Target, a WXG100 family type VII secretion protein: MGNPDIQDLNSRAASLRSLADHIESLVDPPHTQSTQTMKTWAGPNADDVRGKLKSWRTKCSTVAKTLRVEAHKASQEAKDLQHPKK

Starting nanobody, numbered sequentially like the target: QVQLVESGGGLVQAGGSLRLSCAASGYTSSIFAMGWFRQAPGKEREGVAAMYDIIDSILYADSVKGRFTISRDKGKNTVYLQMDSLKPEDTATYYCAATTSSYDPFYFDQWGQGTQVTVSS

In silico complex, binder last:
């Protein structure tokens, strides 16, 4: 099984990518998602909800991107431990 | 799949109160928001109240503001509609509904069977 630090780093990278995938699934529009709905809400209160949800989706996307950066760092560190630079 | 079950409907005199409950079960981690809709005979289904917990927002139809209150059990997937100062025009089948989408938050894709509320004059 090799160096336990390598296994820990790869496991962390996989976990971070899985979390990023889950967060992105909350904000990605599915193909079957309809933009036409049975809406009875209009006006400033409904517009406020739309705006807050847009901001929330942006924050989620930023977190997912951050998690993928951290996953890449962990994977690269694991790779460096397997193939030390000369 | 999410399953929604309403309870608490009934017959009440004008000026009275009722409390509706909606319990969600199944794949509840996919629920983004929950709310209440109603449909009277011969009318289109209309939104009554919706709760968007993640952004700490609540919507009410103008016709029920100040009379109805939506709330939720902390840590549970049960939503309530407290209906006070009931009027005959509140008579309808009340449906619990949920959306699993943050992208189209007014599209409610999960529905209960409905509970009848009848307000006598």
């Amino acid at each position: 099984m090799g160096n336990p630090d390598i296994q820990d780093l790869n496991s962390r990278a996989a976990s971070l990518r899985s979390l990023a995938d889950h967060i992105e699934s909350l904000v990605d529009p599915p193909h079957t998602q309809s933009t036409q709905t049975m809406k009875t809400w209009a006006g400033p209160n409904a517009d406020d909800v739309r705006g807050k949800l847009k901001s929330w989706r942006t924050k989620c996307s930023t977190v997912a991107k951050t998690l993928r950066v951290e996953a890449h760092k962990a994977s690269q560190e694991a790779k460096d431990l397997q193939h030390p630079k000369k | 799949q999410v399953q929604l079950v309403e309870s608490g409907g009934g017959l009440v005199q004008a000026g009275g109160s009722l409390r509706l409950s909606c319990a969600a079960s199944g794949y509840t981690s996919s629920i983004f928001a929950m709310g209440w809709f109603r449909q009277a005979p011969g009318k289109e289904r209309e939104g009554v109240a919706a709760m968007y917990d993640i952004i700490d927002s609540i919507l009410y139809a103008d016709s029920v503001k100040g009379r109805f209150t939506i709330s939720r059990d902390k840590g549970k997937n049960t939503v309530y509609l407290q209906m006070d100062s009931l009027k005959p025009e509140d008579t309808a089948t009340y449906y619990c509904a949920a959306t699993t989408s943050s992208y189209d938050p007014f599209y409610f894709d999960q529905w209960g069977q409905g509970t009848q509320v009848t307000v006598s004059s």

The site combines a helical surface of the target, including Val49, Leu53 and Trp56, with a loop carrying Pro29, Met38 and Trp41. The binder meets it with its three CDR loops and part of its framework. All structures are computed, and every effect on binding is a prediction rather than a measurement. Each mutant is compared with the template, the best design so far.

## Mutant 1

Q: In the binder's CDR2, Tyr52 rests on target Val49, and Ser57 grazes Val49 and Lys52. Which way, if any, would Tyr52Leu with Ser57Met move predicted binding?

A: Downward. No reliable pose emerges, so new contacts are unknown. Leucine may cover Val49 less well than the aromatic ring.

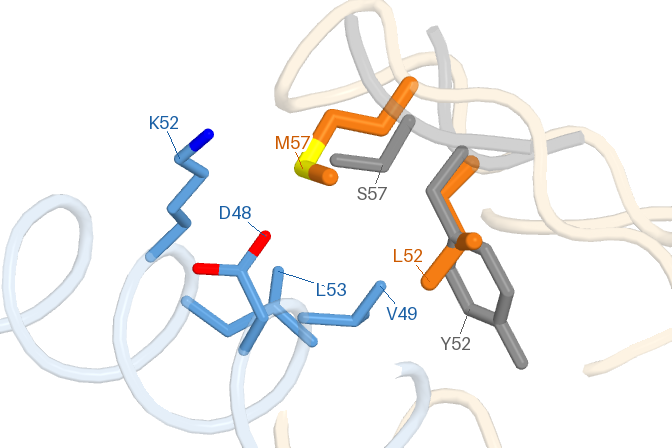
Tyr52Leu and Ser57Met near target Val49 and Lys52, with old side chains gray, new ones orange and target residues blue. Dashes in these pictures mark polar contacts in a single prediction; the description keeps to bonds found in a majority of the models.

## Mutant 2

Q: Binder Asp104, in CDR3, lies against target Gln33. How does Asp104Asn look for binding, together with Ser57Ile at the edge of the interface?

A: Poor; predicted binding deteriorates, and the binder's placement is uncertain. Either the lost charge or the branched side chain at 57 could be responsible.

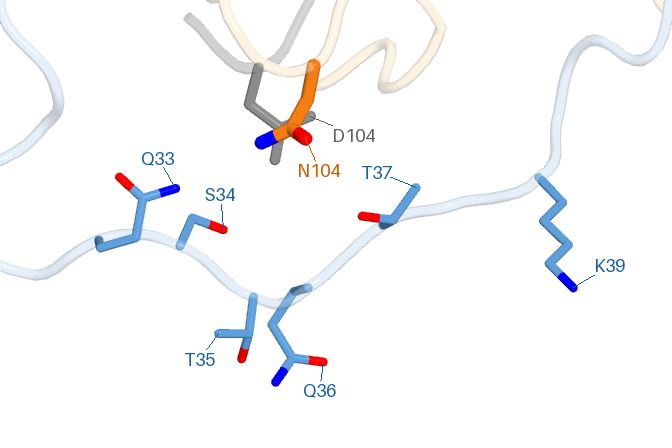
Asp104Asn near target Gln33 and Ser34.

## Mutant 3

Q: In CDR3, Ser101 has no steady partner, while Ser102 hydrogen-bonds to target Leu26 and Arg57 and touches Trp56. Is Ser101Tyr with Ser102Gly stronger, weaker or unchanged?

A: A weaker binder, by prediction, with no dependable pose. Glycine removes a well-connected side chain and may loosen the loop.

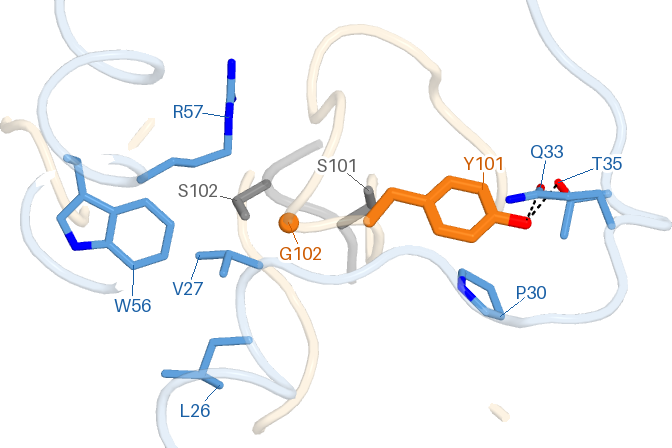
Ser101Tyr and Ser102Gly near target Leu26, Trp56 and Arg57.

## Mutant 4

Q: Binder Leu59 (CDR2) and Phe106 (CDR3) both touch target Trp41 and Val49. Does Leu59Phe with Phe106Gln leave binding intact?

A: No, it impairs modelled binding, and no clear pose forms. Reshaping two neighbors of Trp41 at once may spoil the fit around its ring.

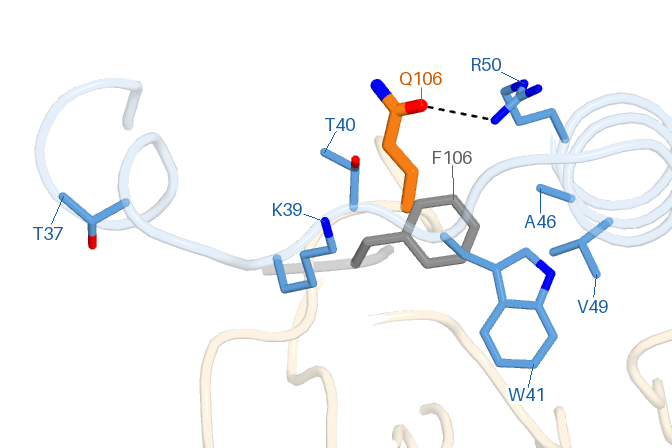
Phe106Gln near target Trp41, Val49 and Arg50.

## Mutant 5

Q: Binder Ser102 bonds to target Leu26 and Arg57, and Phe106 covers Trp41, Ala46, Val49 and Arg50. True or false: Ser102Pro with Phe106Leu would boost affinity.

A: False; predicted affinity goes down, and the pose is unresolved. Proline lacks both a hydroxyl and a backbone NH, so it probably cannot keep the bond to Leu26.

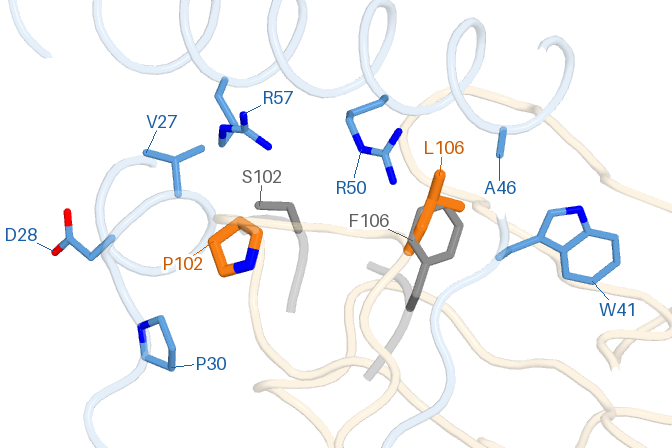
Ser102Pro and Phe106Leu near target Trp41, Arg50 and Arg57.

## Mutant 6

Q: In CDR3, Tyr103 sits against target Pro29, and Tyr107 brushes Ser34 and Gln36. In what direction would Tyr103Lys with Tyr107Leu move binding?

A: Downward in the prediction, without a convincing pose. Aromatic rings stack well on proline, a role that flexible, charged lysine probably fills poorly.

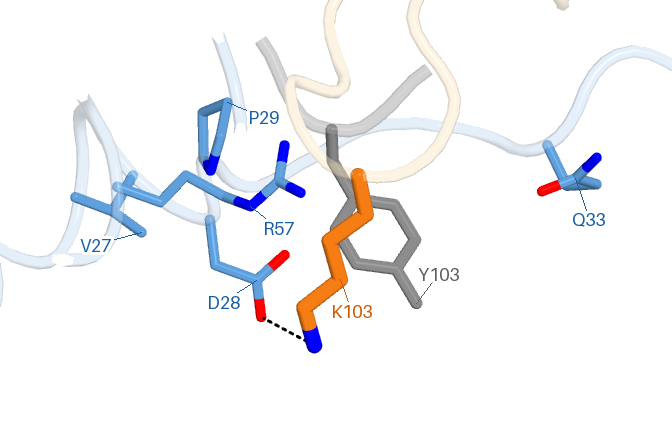
Tyr103Lys near target Pro29 and Arg57.

## Mutant 7

Q: Binder Ile54 (CDR2) leans on target Trp56, and Phe108 (CDR3) just reaches Trp41. How does Ile54Lys with Phe108Leu look?

A: Poor, with computed binding reduced and no settled pose. Lysine may fit Trp56 less snugly, or Phe108 may help support the binder's own loop.

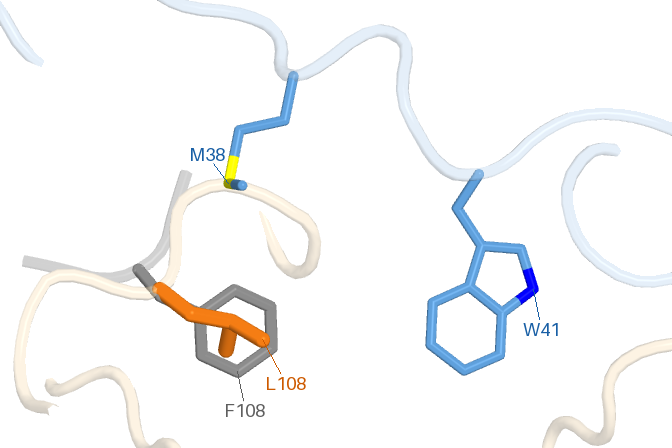
Phe108Leu near target Met38 and Trp41.

## Mutant 8

Q: Binder Ser101 lacks a steady contact, while Phe106 lies across target Trp41, Ala46, Val49 and Arg50. Sort Ser101Asn with Phe106Asn: stronger binder, weaker binder or no change?

A: Stronger binder, as predicted, and this becomes the template. Asn101 hydrogen-bonds to the backbone of target Ser25 and Asp28. Asn106 does the same with Lys39 and Trp41, and touches Thr40 and Trp41. Short amides seem to suit this exposed backbone, though the credit cannot be divided.

The pose also shifts. Binder Glu44 and Arg45 engage target Lys39, and Tyr52 bonds to Trp41, while framework Phe37 leaves Trp41 and Gly47 loses its bond to Thr40.

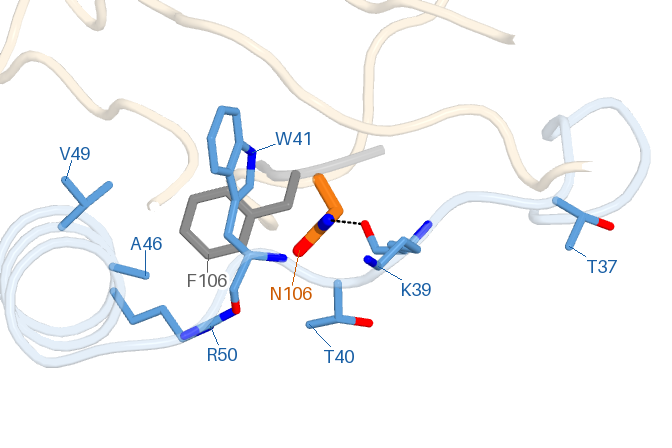
Phe106Asn near target Lys39, Thr40 and Trp41.

## Mutant 9

Q: Binder Tyr107 now touches target Pro30, and Ser57 still skims Val49 and Lys52. Does Ser57Ala with Tyr107Arg leave binding intact?

A: No, predicted binding suffers, and no trustworthy pose results. The lost hydroxyl at 57 or the added charge at 107 might matter, but the contacts do not say.

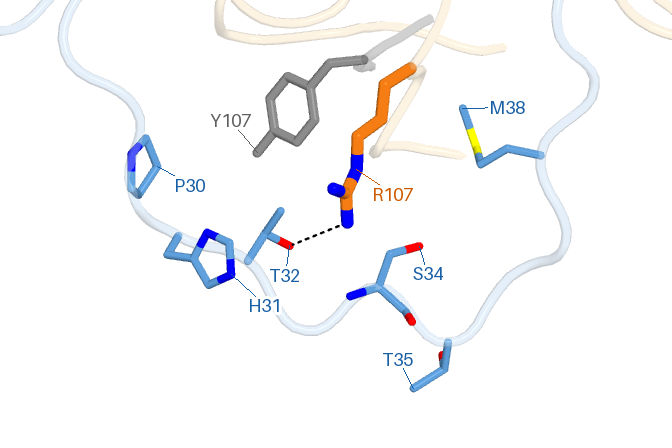
Tyr107Arg near target Pro30 and His31.

## Mutant 10

Q: Binder Phe32 (CDR1) now rests on target Leu53, and Ser102 hydrogen-bonds to the Leu26 backbone. True or false: Phe32Leu with Ser102Leu would boost affinity.

A: True, computed affinity goes up, and both substitutions are carried forward. Leu32 touches target Leu26. Leu102 keeps the backbone-to-backbone bond with Leu26 and adds contact with Leu53 and Trp56. Unlike glycine or proline, leucine offers both a backbone NH and a sizeable hydrophobic side chain, which plausibly suits this patch.

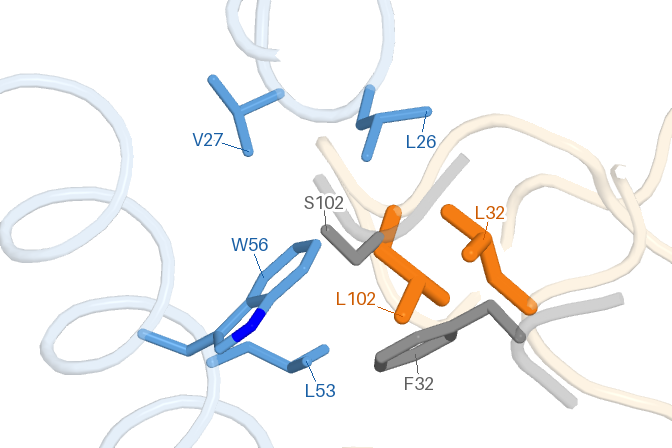
Phe32Leu and Ser102Leu among target Leu26, Leu53 and Trp56.

## Mutant 11

Q: Binder Ile55 (CDR2) contacts target Val49, Lys52, Leu53 and Trp56. Tyr103 lies along Val27 to Pro30, its backbone bonded to Arg57. Which way would Ile55Gln with Tyr103Phe move binding?

A: Sharply downward in the model, with no reliable pose. A polar amide on this largely hydrophobic helix face is a likely cost, though the missing tyrosine hydroxyl may contribute.

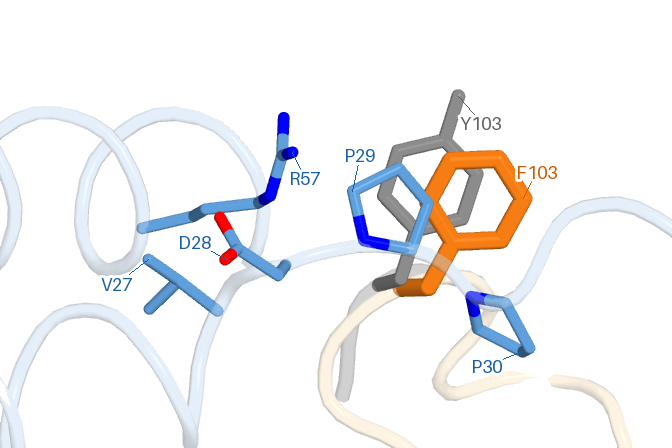
Tyr103Phe near target Asp28, Pro29 and Pro30.

## Mutant 12

Q: Binder Asn106 sits against target Thr40 and Trp41, and Ser57 lightly touches Val49 and Lys52. How does Ser57Trp with Asn106Phe look?

A: Very poor; predicted binding falls steeply, and the pose is undetermined. The original phenylalanine may not suit the shifted arrangement, and tryptophan may crowd position 57.

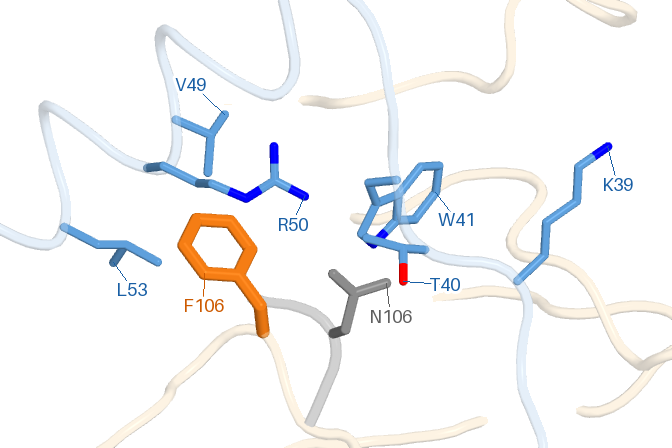
Asn106Phe laid onto the template's pose, near target Thr40 and Trp41.

## Mutant 13

Q: Binder Ser57 borders target Val49 and Lys52, while Tyr103 follows the loop from Val27 to Pro30. Where does Ser57Tyr with Tyr103Glu belong: stronger, weaker or unchanged?

A: Much weaker, by prediction, with no credible pose. Glutamate gives up the ring and puts negative charge near target Asp28, which is probably unfavorable. Added bulk at 57 could also hurt.

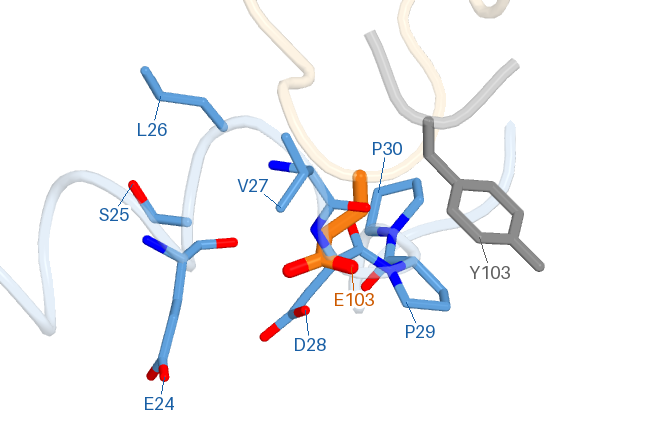
Tyr103Glu laid onto the template's pose, near target Asp28 and Pro29.

## Mutant 14

Q: Binder Leu59 touches target Trp41, Asn45, Ala46 and Val49, and Asn106 meets Thr40 and Trp41. Does Leu59Asn with Asn106Met leave binding intact?

A: No, it severely impairs modelled binding and leaves the pose uncertain. The pair puts a polar group on a mostly hydrophobic surface and a hydrophobic one beside loop backbone, possibly mismatching both.

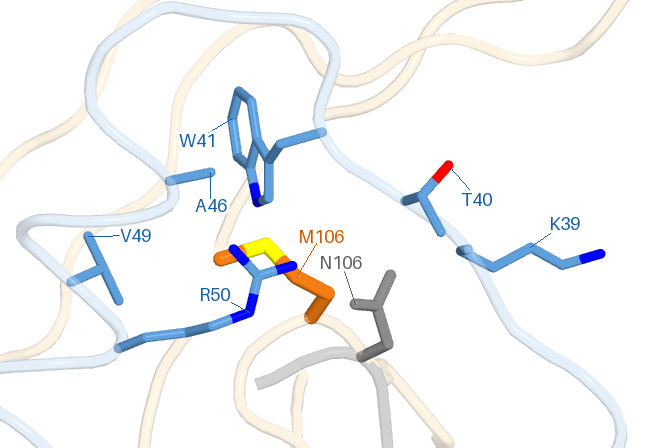
Asn106Met near target Lys39, Thr40 and Trp41.

## Mutant 15

Q: Binder Ile54 rests on target Trp56, and Asn106 on Thr40 and Trp41. True or false: Ile54Thr with Asn106His would boost affinity.

A: False; predicted affinity goes down. Thr54 still touches Trp56, and His106 keeps its neighbors while hydrogen-bonding to Arg50 and the Trp41 backbone. However, binder Tyr52 loses its bond to Trp41, and Ile55 leaves Val49. The new bonds may not repay a looser fit of CDR2.

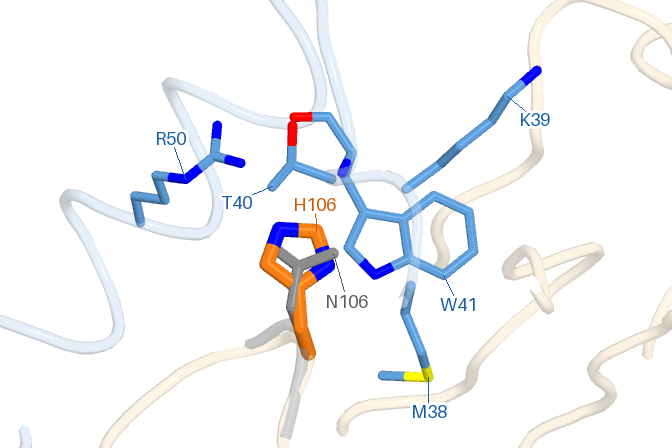
Asn106His near target Thr40, Trp41 and Arg50.

## Mutant 16

Q: Binder Asn101 hydrogen-bonds to the backbone of target Ser25 and Asp28, and Tyr107 touches Pro30. In what direction would Asn101Tyr with Tyr107Thr move binding?

A: Upward, says the prediction, making this the template. Tyr101 lies against Leu26 and Pro30, while Thr107 has no steady contact. Binder Leu32 gains Trp56, and Phe37 and Pro105 settle against Trp41. Tyr52 and Pro105 lose hydrogen bonds to Trp41, and Asn106 leaves Thr40.

One tyrosine seems to take over Pro30 from the other. Tyr101 also appears in mutant 3, alongside Gly102 and Tyr107, so its value may depend on its neighbors.

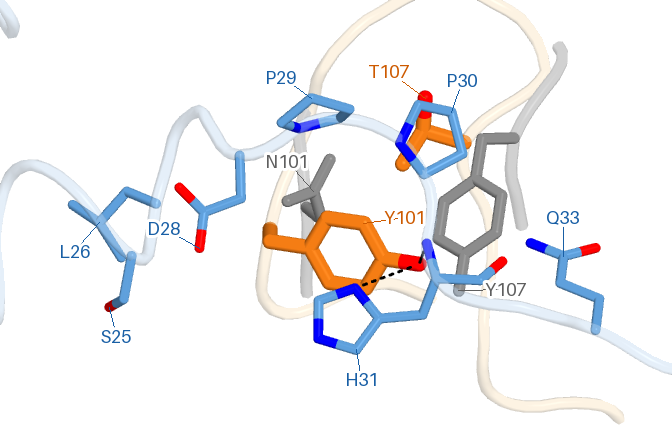
Asn101Tyr and Tyr107Thr near target Leu26 and Pro30.

## Mutant 17

Q: Binder Tyr52 touches target Val49. Asn106 now touches Met38 and hydrogen-bonds to Trp41 and the Lys39 backbone. How does Tyr52Phe with Asn106Leu look?

A: Very poor; computed binding deteriorates greatly, with no dependable pose. Leucine resembles asparagine in size but cannot make its side-chain hydrogen bonds, a plausible cause. The hydroxyl at 52 may also matter.

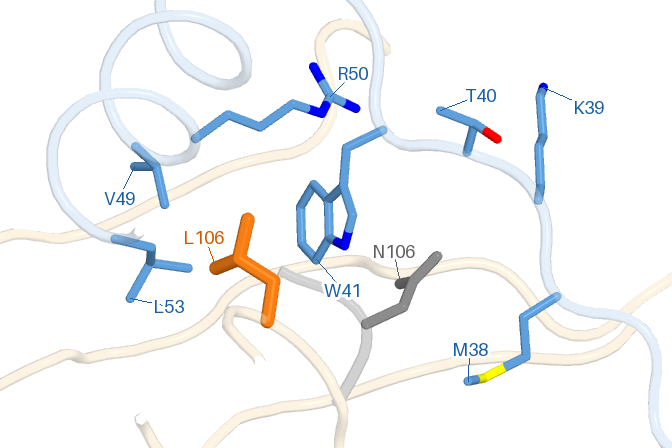
Asn106Leu laid onto the template's pose, near target Met38, Lys39 and Trp41.

## Mutant 18

Q: Binder Ile54 leans on target Trp56, and Asp109 (CDR3) has no steady partner. Sort Ile54Trp with Asp109Gln: stronger, weaker or no change?

A: A far weaker binder in the prediction. Trp54 still touches Trp56, and Gln109 finds no lasting contact. Binder Pro105 regains its backbone bond to Trp41, while Glu44 loses Lys39. These modest changes do not explain so large a drop.

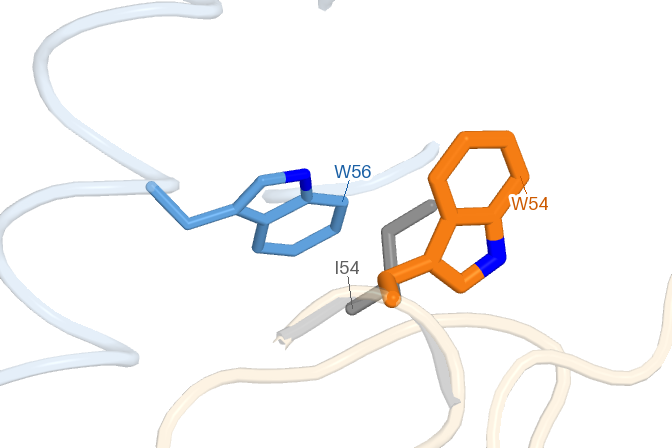
Ile54Trp beside target Trp56.

## What the target wants

The best design is mutant 16, which carries Phe32Leu, Ser101Tyr, Ser102Leu, Phe106Asn and Tyr107Thr. It is predicted to bind far better than the start, with moderate confidence in the interface.

Final sequence: QVQLVESGGGLVQAGGSLRLSCAASGYTSSILAMGWFRQAPGKEREGVAAMYDIIDSILYADSVKGRFTISRDKGKNTVYLQMDSLKPEDTATYYCAATTYLYDPNTFDQWGQGTQVTVSS

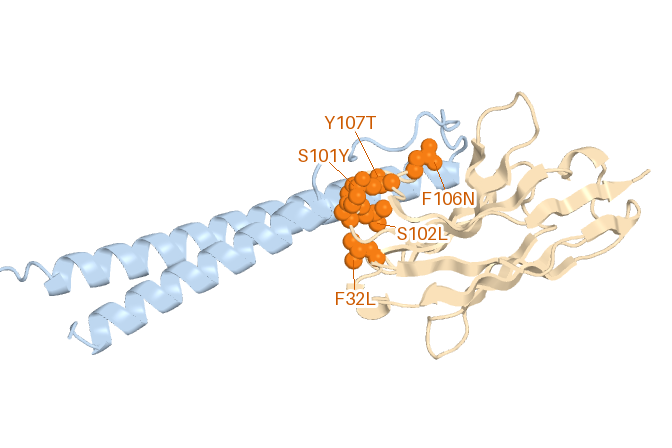
The final complex, with the target pale blue, the binder pale orange and side chains that differ from the start as orange spheres.

The predictions favor hydrophobic side chains on the target's helical surface. Binder Leu32, Ile54, Ile55 and Leu102 gather around target Trp56, while Tyr52, Leu59 and Pro105 cover Val49. Position 102 also supplies a backbone bond to Leu26. Tyrosines at binder 101 and 103 suit target Pro30 and Pro29.

Along the target loop from Gln36 to Trp41, the predictions favor polar partners. Binder Asn106 bonds to Lys39 and Trp41, framework Arg45 pairs with the loop backbone, and Glu46 forms a salt bridge with Lys39. Framework Phe37 and Trp111 add hydrophobic cover for Met38.

The predictions discourage replacing binder Ser57, Ile54 or Tyr103, putting polar residues at 55 or 59, placing glycine or proline at 102, and exchanging Asn106 for a hydrophobic residue or histidine. Every mutant carries two substitutions, so these single-position preferences remain inferences.